# Nanobody variants against a BglG antiterminator

The target is the transcriptional antiterminator BglG from Bifidobacterium longum: MTGVIQQLLAVIESTYNIELDEHSVNVGRFITHLRYLFVRIHQHEQLSKEPEAIISSIMSSYAKASKCARLIASLIELRLDTMLTEDEVAYLTLHVARVTDQTNQNRSSDIPDHPRLAHMSQ

The starting binder is a nanobody (VHH) of 118 residues: QVQLVESGGGMVQPGGSLRLSCAASGFFFRFAEMSWVRRAPGKGPEWVSTIDGHGGATNYADSVKGRFTISRDNAKNTLYLQMNSLKPEDTALYYCAADDIVNNEYHWGQGTQVTVSS

The two are predicted to dock like this:
Amino acid sequence: MTGVIQQLLAVIESTYNIELDEHSVNVGRFITHLRYLFVRIHQHEQLSKEPEAIISSIMSSYAKASKCARLIASLIELRLDTMLTEDEVAYLTLHVARVTDQTNQNRSSDIPDHPRLAHMSQ
Amino acid sequence: QVQLVESGGGMVQPGGSLRLSCAASGFFFRFAEMSWVRRAPGKGPEWVSTIDGHGGATNYADSVKGRFTISRDNAKNTLYLQMNSLKPEDTALYYCAADDIVNNEYHWGQGTQVTVSS
């Protein structure tokens, strides 16, 4: 599992020509989402299909991230002897887009006075 | 516009139980990682629990593990927190929080008050 995660991070780094800081919040959250995905695969509880229009919209809106996510998905399928659904590929696409986004650090005017979520170190 | 509306708080004696709900709208709930965060009087926010968009992977703060259960119903766009064996130190304002990855935004509710006292 740890070796698979590092391999997946390397795919992102190579695709985007960047270095991911494993200690950053966004990378930590991405790793956490990968672990959730592995648990779902192990339990045979993979994501139900969303309407095709929503999935297509995600994949087209994040073209570079979707190409990267499909490479990541292929590695996961090979290493875990499984098949990912299109819902799971769209989920990966969104997380790749977030972890590689260098122009907008995900702040919204919708939460200025509410408590921020504390970092989850798990 | 995004809305997160918590409910189910109240006053309860130690050892009691409560079930919190959070009704969500205005974003793709299934793709959002959902959390409960609490703020006790005079303290900073404390992360309580997180559940992934699918609902199969959960995580808990050590202080609530074994007593609290997070769950979600993606058909109803609703997040839940079942709180058992409540203690006075669980007294806090409980917030529903959404990591809306589709829009790359965090959303917070207004909170629901839980008070545990004799």

The site is mostly helical. The target offers aromatic and nonpolar surface (Tyr36, Leu47, Tyr91, Leu94) among basic residues (Arg29, Arg40, Arg98) and acidic ones (Glu50, Asp87). Numbering is sequential along each chain, with no antibody scheme.

All structures and binding outcomes here are computed predictions, not measurements. Each variant is compared with its parent, the best design so far. The first parent has no reliably modeled pose.

## Phe31Glu and Glu33Tyr

These CDR1 changes swap a ring for an acid and an acid for a ring, at positions whose contacts are unknown. Are they likely to harm binding?

Result: Yes, predicted binding is worse, and the parent stays. The pose remains uncertain, so contacts cannot explain why.

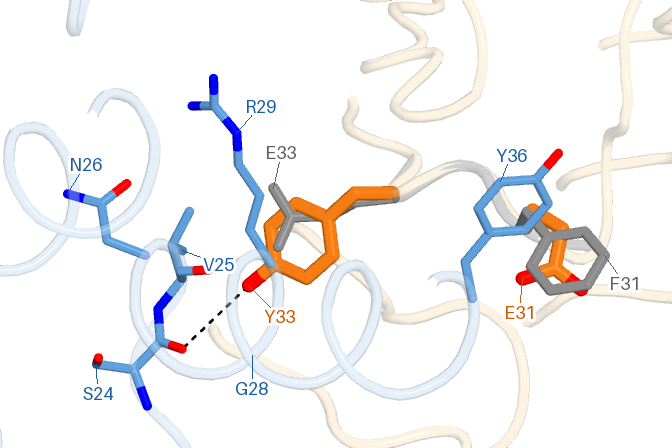
Phe31Glu and Glu33Tyr, with the parent laid onto the variant's pose, showing old side chains in gray, new ones in orange and target residues, including Arg29 and Tyr36, in blue. These views use one predicted model apiece and draw its polar contacts as dashes; only those that persist from model to model count as bonds in the text.

## Tyr106Trp and His107Ile

Both changes lie in CDR3, again without known contacts. True or false: this variant is predicted to bind less well than the parent.

Result: False; it is predicted to bind about as well. No dependable pose emerges, and the parent stays.

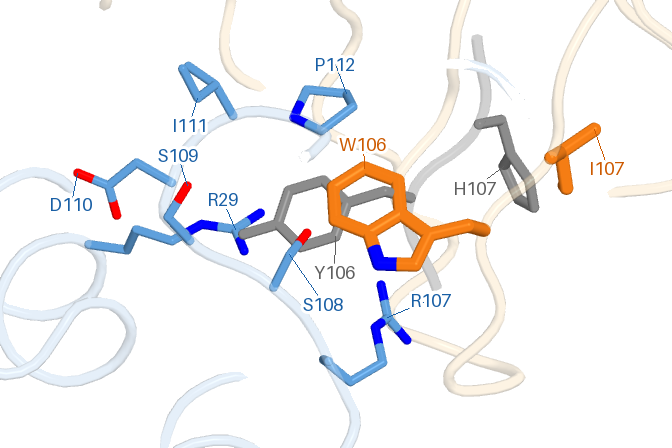
Tyr106Trp and His107Ile, with target Arg29 and Arg107 through Pro112.

## Arg30Ser and Asn104Gln

CDR1 loses a long, positive side chain, and a CDR3 amide lengthens. Neither old residue can be placed reliably. Would skipping this variant mean missing a better binder?

Result: Yes, predicted binding improves, and this becomes the parent. In a now credible pose, Ser30 hydrogen-bonds to target Glu50 and Gln104 rests against target Arg98. Either change, or both, could be responsible.

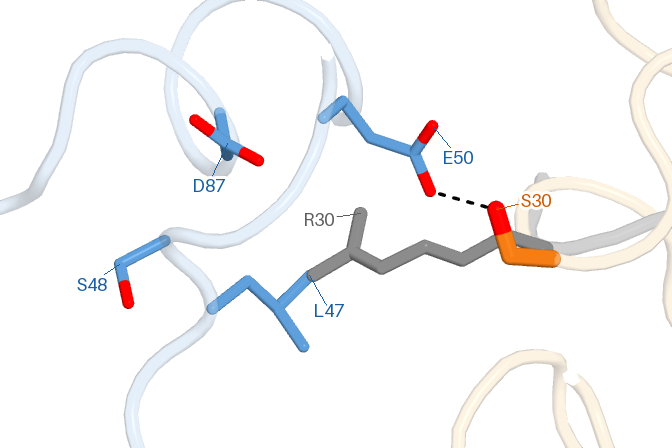
Arg30Ser, with target Leu47, Ser48, Glu50 and Asp87.

## Gln104Tyr

In CDR3, a ring replaces the amide lying against target Arg98. Is this likely to harm binding?

Result: Yes, predicted binding is far worse, so Gln104 stays. The pose becomes uncertain again, perhaps because a rigid ring fits poorly here.

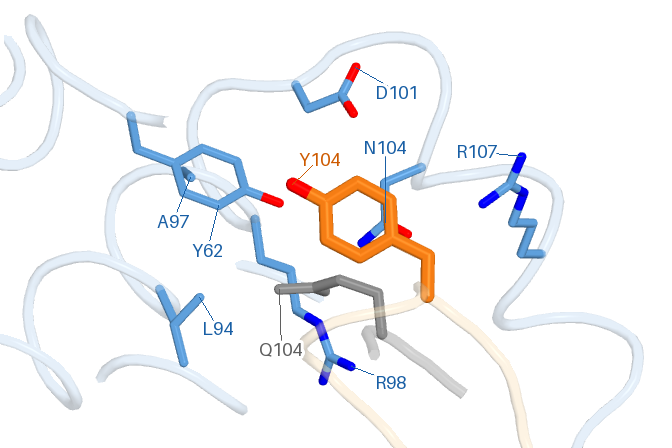
Gln104Tyr, with target residues including Leu94, Arg98 and Asp101.

## Asp99Gln

Asp99 in CDR3 forms salt bridges with target Arg29 and Arg98. True or false: glutamine here weakens predicted binding.

Result: True, and by a wide margin, so Asp99 stays. The variant has no trustworthy pose. A neutral amide cannot form salt bridges, which suggests that the charge helps anchor the loop.

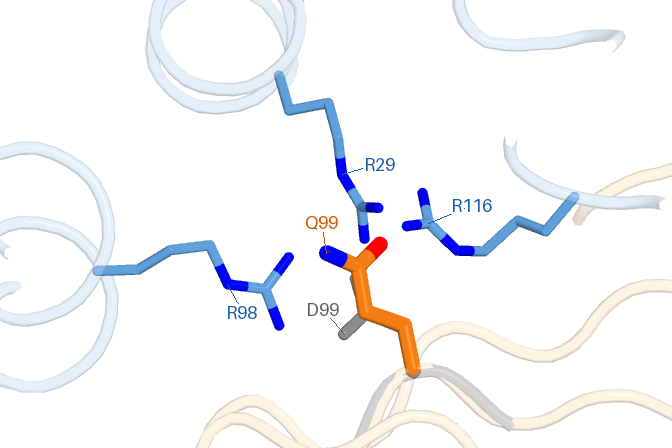
Asp99Gln laid onto the parent's pose, with target Arg29, Arg98 and Arg116.

## Phe28Val

Phe28 in CDR1 leans on target Ile54, and valine is smaller but still nonpolar. Would dropping this change mean missing a better binder?

Result: Yes, predicted binding is far better, and this becomes the parent. The pose shifts, and Val28 meets target Glu50. Binder Phe31 leaves target Ile58 for Leu47, Asp87 and Ala90, while binder Glu33 and Asp99 lose salt bridges to target Arg29. The smaller residue may let CDR1 seat well enough to outweigh those losses.

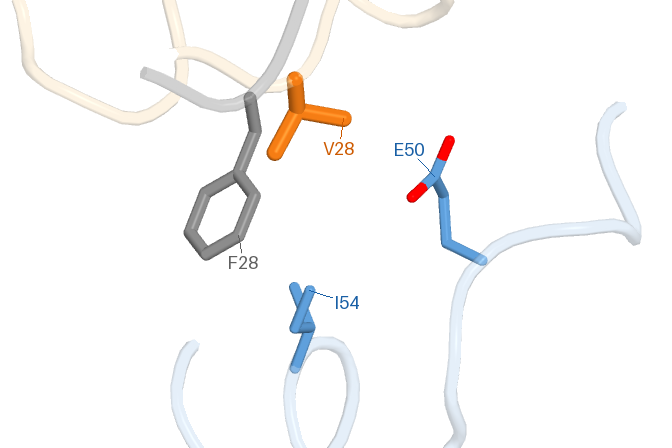
Phe28Val, with target Glu50 and Ile54.

## Val102Trp

Val102 in CDR3 touches target Leu94. Is the much larger tryptophan likely to harm binding?

Result: Yes, predicted binding falls sharply, and Val102 stays. Trp102 reaches target Ile54 and Ile58 in a shifted pose. Despite new contacts elsewhere, binder Val28 loses target Glu50, and binder Phe31 loses target Leu47 and Asp87. The added bulk seems to displace CDR1.

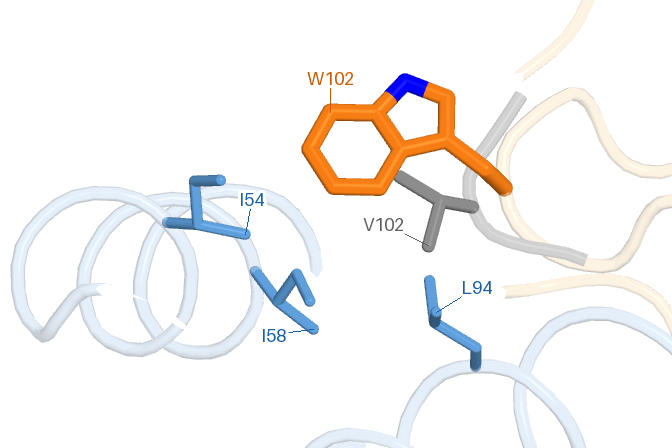
Val102Trp, with target Ile54, Ile58 and Leu94.

## Ile101Met

Ile101 in CDR3 sits against target Leu94, His95 and Arg98. True or false: with methionine here, the binder is expected to bind less well.

Result: True, predicted binding declines, and Ile101 stays. Met101 keeps those partners and adds target Tyr91, but the binder moves. Its Phe31 loses target Leu47, and its Glu33 loses contacts with target His33 and Tyr36. Compact isoleucine may hold the pose better than a long, flexible chain.

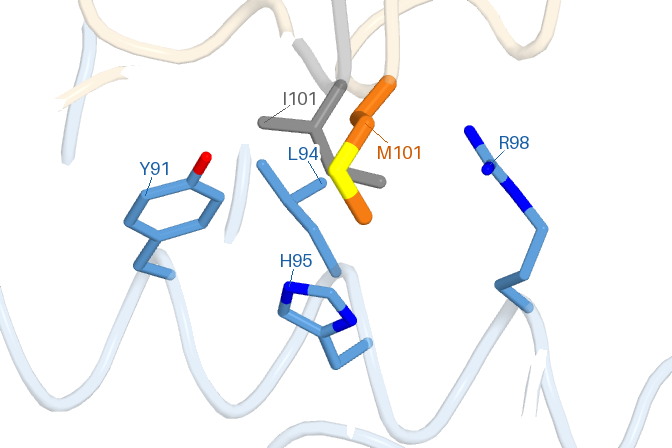
Ile101Met, with target Tyr91, Leu94, His95 and Arg98.

## Val28Glu

An acid replaces the CDR1 valine that touches target Glu50. Would leaving out this variant mean missing a better binder?

Result: No, predicted binding is far worse, and Val28 stays. Glu28 lies against target Ile54, and the shifted binder's Phe31 trades target Leu47 and Asp87 for Ile58. Repulsion from target Glu50 may contribute, as may the loss of a small nonpolar group.

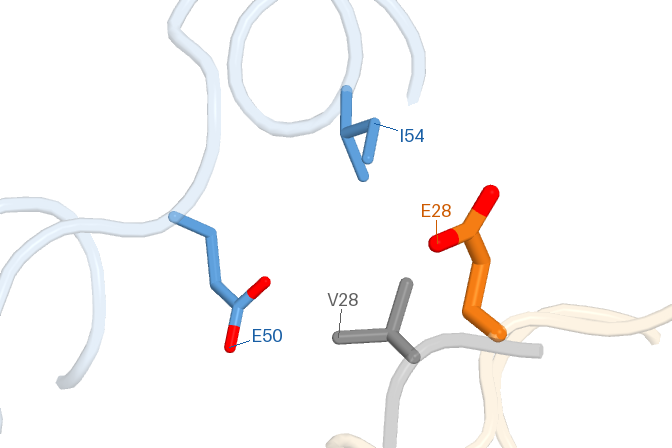
Val28Glu, with target Glu50 and Ile54.

## Gln104Glu

In this parent, CDR3's Gln104 hydrogen-bonds to the backbone of target Leu94 and makes a backbone hydrogen bond to target Arg107. Is the similarly shaped glutamate likely to harm binding?

Result: Yes, predicted binding is worse, so Gln104 stays. Glu104 bonds to target Tyr62 instead, and the altered pose costs binder Glu33 its contacts with target His33 and Tyr36. A likely reason is that a carboxylate cannot donate a hydrogen bond to a backbone carbonyl, as an amide can.

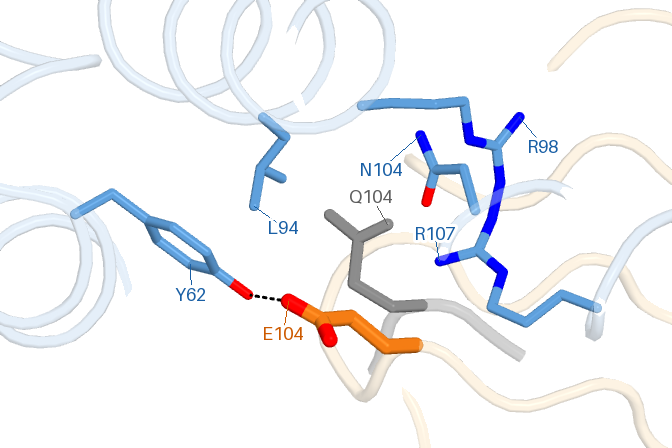
Gln104Glu, with target residues including Tyr62, Leu94 and Arg107.

## Ala57Ser

Ala57 in CDR2 rests on target Tyr36, and serine adds a hydroxyl. True or false: this change weakens predicted binding.

Result: False; predicted binding improves, and this becomes the parent. Ser57 keeps the same partner, while binder Glu33 regains its salt bridge to target Arg29. The hydroxyl shows no hydrogen bond to the target, so the benefit may be indirect.

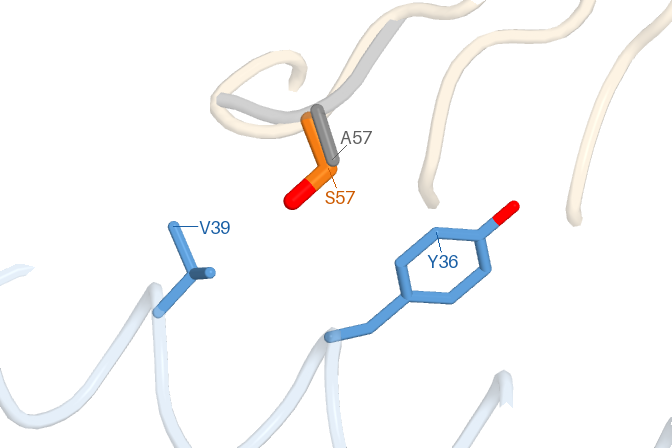
Ala57Ser, with target Tyr36 and Val39.

## His54Glu and Ile101Glu

His54 in CDR2 contacts target Arg40 and Leu47, while Ile101 in CDR3 contacts target Leu94, His95 and Arg98. Both become acids. Would skipping this pair mean missing a better binder?

Result: No, predicted binding is far worse, and the parent stays. No reliable pose remains. Nearby arginines may not repay the cost of burying charges against leucines, though the effects of the two changes cannot be separated.

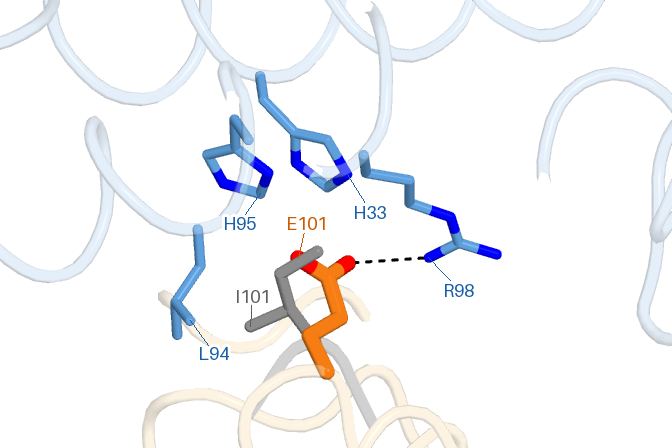
Ile101Glu, with target His33, Leu94, His95 and Arg98.

## Val28Asn

Val28 in CDR1 still touches target Glu50. Is asparagine, polar but uncharged and similar in size, likely to harm binding?

Result: Yes, predicted binding drops steeply, and Val28 stays. Asn28 only grazes target Ile54 as the pose shifts, and binder Phe31 again leaves target Leu47 and Asp87. Since a neutral amide also fares badly, nonpolar character probably matters here alongside size.

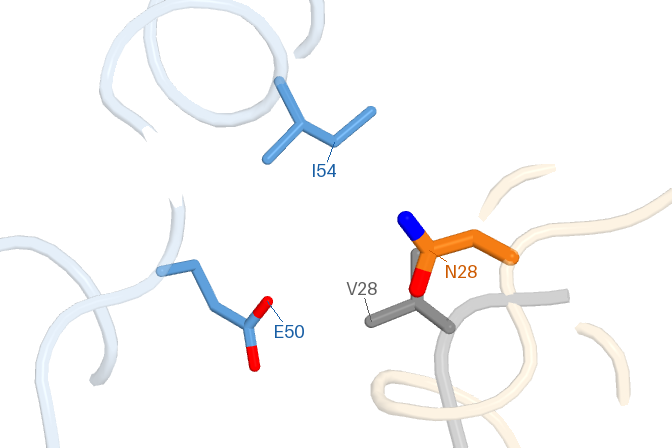
Val28Asn, with target Glu50 and Ile54.

## Ile101Met with Ser57 present

The parent now carries Ser57, and its CDR3 Ile101 still meets target Leu94, His95 and Arg98. True or false: methionine weakens predicted binding in this setting.

Result: True, this time greatly, and Ile101 stays. Met101 retains all three partners, yet the pose moves, again costing binder Phe31 and Glu33 their contacts with target Leu47, His33 and Tyr36. The harm appears to arise away from the changed residue.

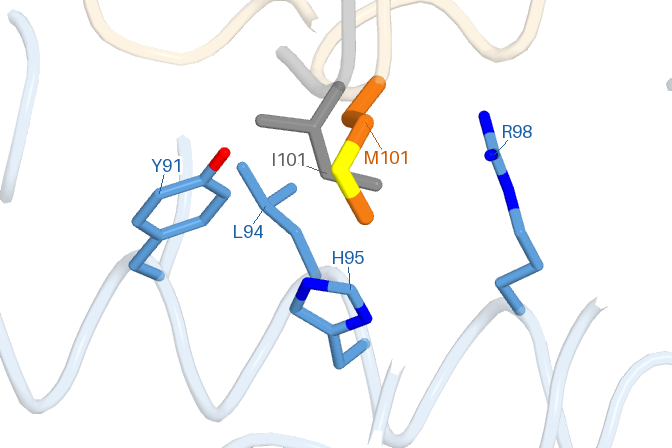
Ile101Met, with target Tyr91, Leu94, His95 and Arg98.

## Ile101Leu and Gln104Trp

In CDR3, Ile101 lies against target Leu94, His95 and Arg98, while Gln104 hydrogen-bonds to the target's Leu94 backbone and Arg98. Would omitting this pair of changes mean missing a better binder?

Result: No, predicted binding is much weaker, and the parent stays. Leu101 adds target Tyr91. Trp104 presses against target Ala97, Arg98 and Asp101 and makes a backbone hydrogen bond to target Arg107, but both of glutamine's bonds disappear. The pose shifts, drawing binder Phe31 off target Leu47 and Asp87. Either change could be the cause.

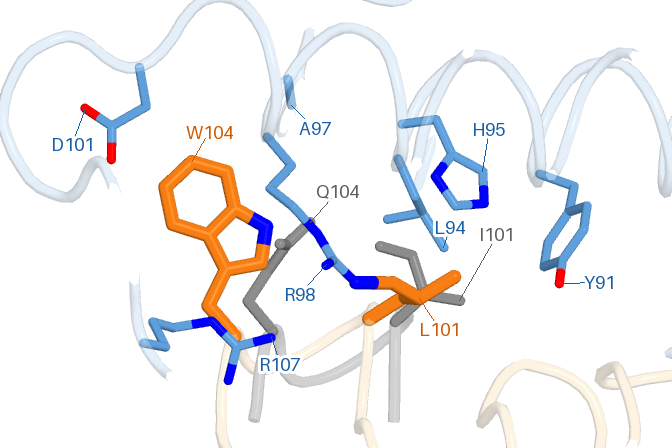
Ile101Leu and Gln104Trp, with target residues including Tyr91, Leu94, Arg98 and Asp101.

## Gln104Tyr with Val28 and Ser57 present

Here CDR3's Gln104, bonded to the target's Leu94 backbone and Arg98, changes alone. Is tyrosine likely to harm binding in this parent?

Result: Yes, predicted binding is far worse, and Gln104 stays. Tyr104 touches target Arg98, Asp101 and Asn104, hydrogen-bonds to the target's Asp101 and Ala97 backbone, and makes a backbone hydrogen bond to target Arg107. These contacts do not readily explain the decline, though glutamine's particular bonds may matter more than their replacements.

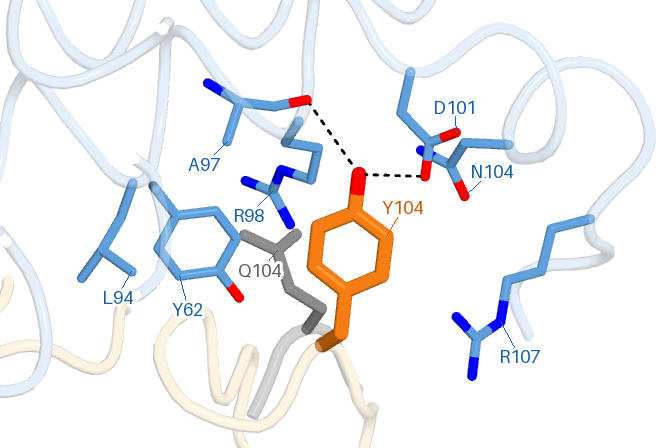
Gln104Tyr, with target residues including Ala97, Arg98, Asp101 and Asn104.

## The final design and what the target favors

The best design carries Phe28Val, Arg30Ser, Ala57Ser and Asn104Gln: QVQLVESGGGMVQPGGSLRLSCAASGFVFSFAEMSWVRRAPGKGPEWVSTIDGHGGSTNYADSVKGRFTISRDNAKNTLYLQMNSLKPEDTALYYCAADDIVNQEYHWGQGTQVTVSS

It is predicted to bind far better than the start, and its interface is modeled with confidence.

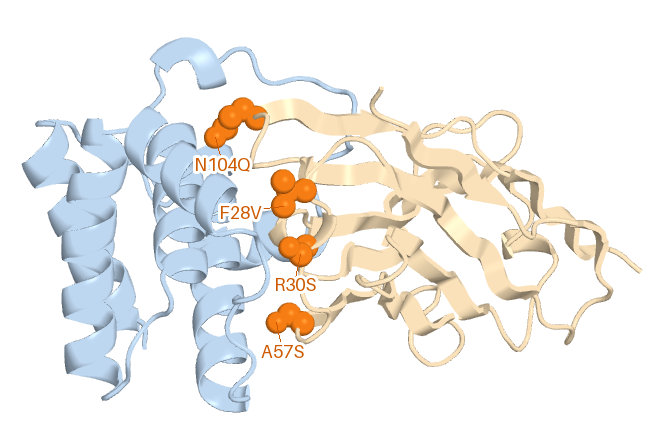
The final complex, with the target in pale blue, the binder in pale orange and side chains that differ from the start as orange spheres.

In CDR1, the predictions favor small, nonpolar valine at 28 over aromatic or polar residues. Ser30 bonds to target Glu50, though its benefit is never isolated. Phe31 spreads across target Leu47, Glu50, Asp87, Ala90, Tyr91 and Leu94, and Glu33 engages target Arg29, His33 and Tyr36.

In CDR2, they favor serine over alanine at 57, beside target Tyr36. Binder Asp52 and His54 meet target Arg40, though neither is changed alone.

In CDR3, they favor an acid at 99 for target Arg29 and Arg98, compact nonpolar Ile101 and Val102, and glutamine at 104 for the target's Leu94 backbone and Arg98. Binder Tyr106 and framework residues Trp108 and Val37 add nonpolar contact with the target's loop at Ile111 and Pro112.

The predictions argue against neutralizing binder position 99, methionine at 101, tryptophan at 102, and an acid or ring at 104. A side chain that gains contacts locally can still lower predicted binding, often while moving the binder's Phe31 and Glu33 away from their partners.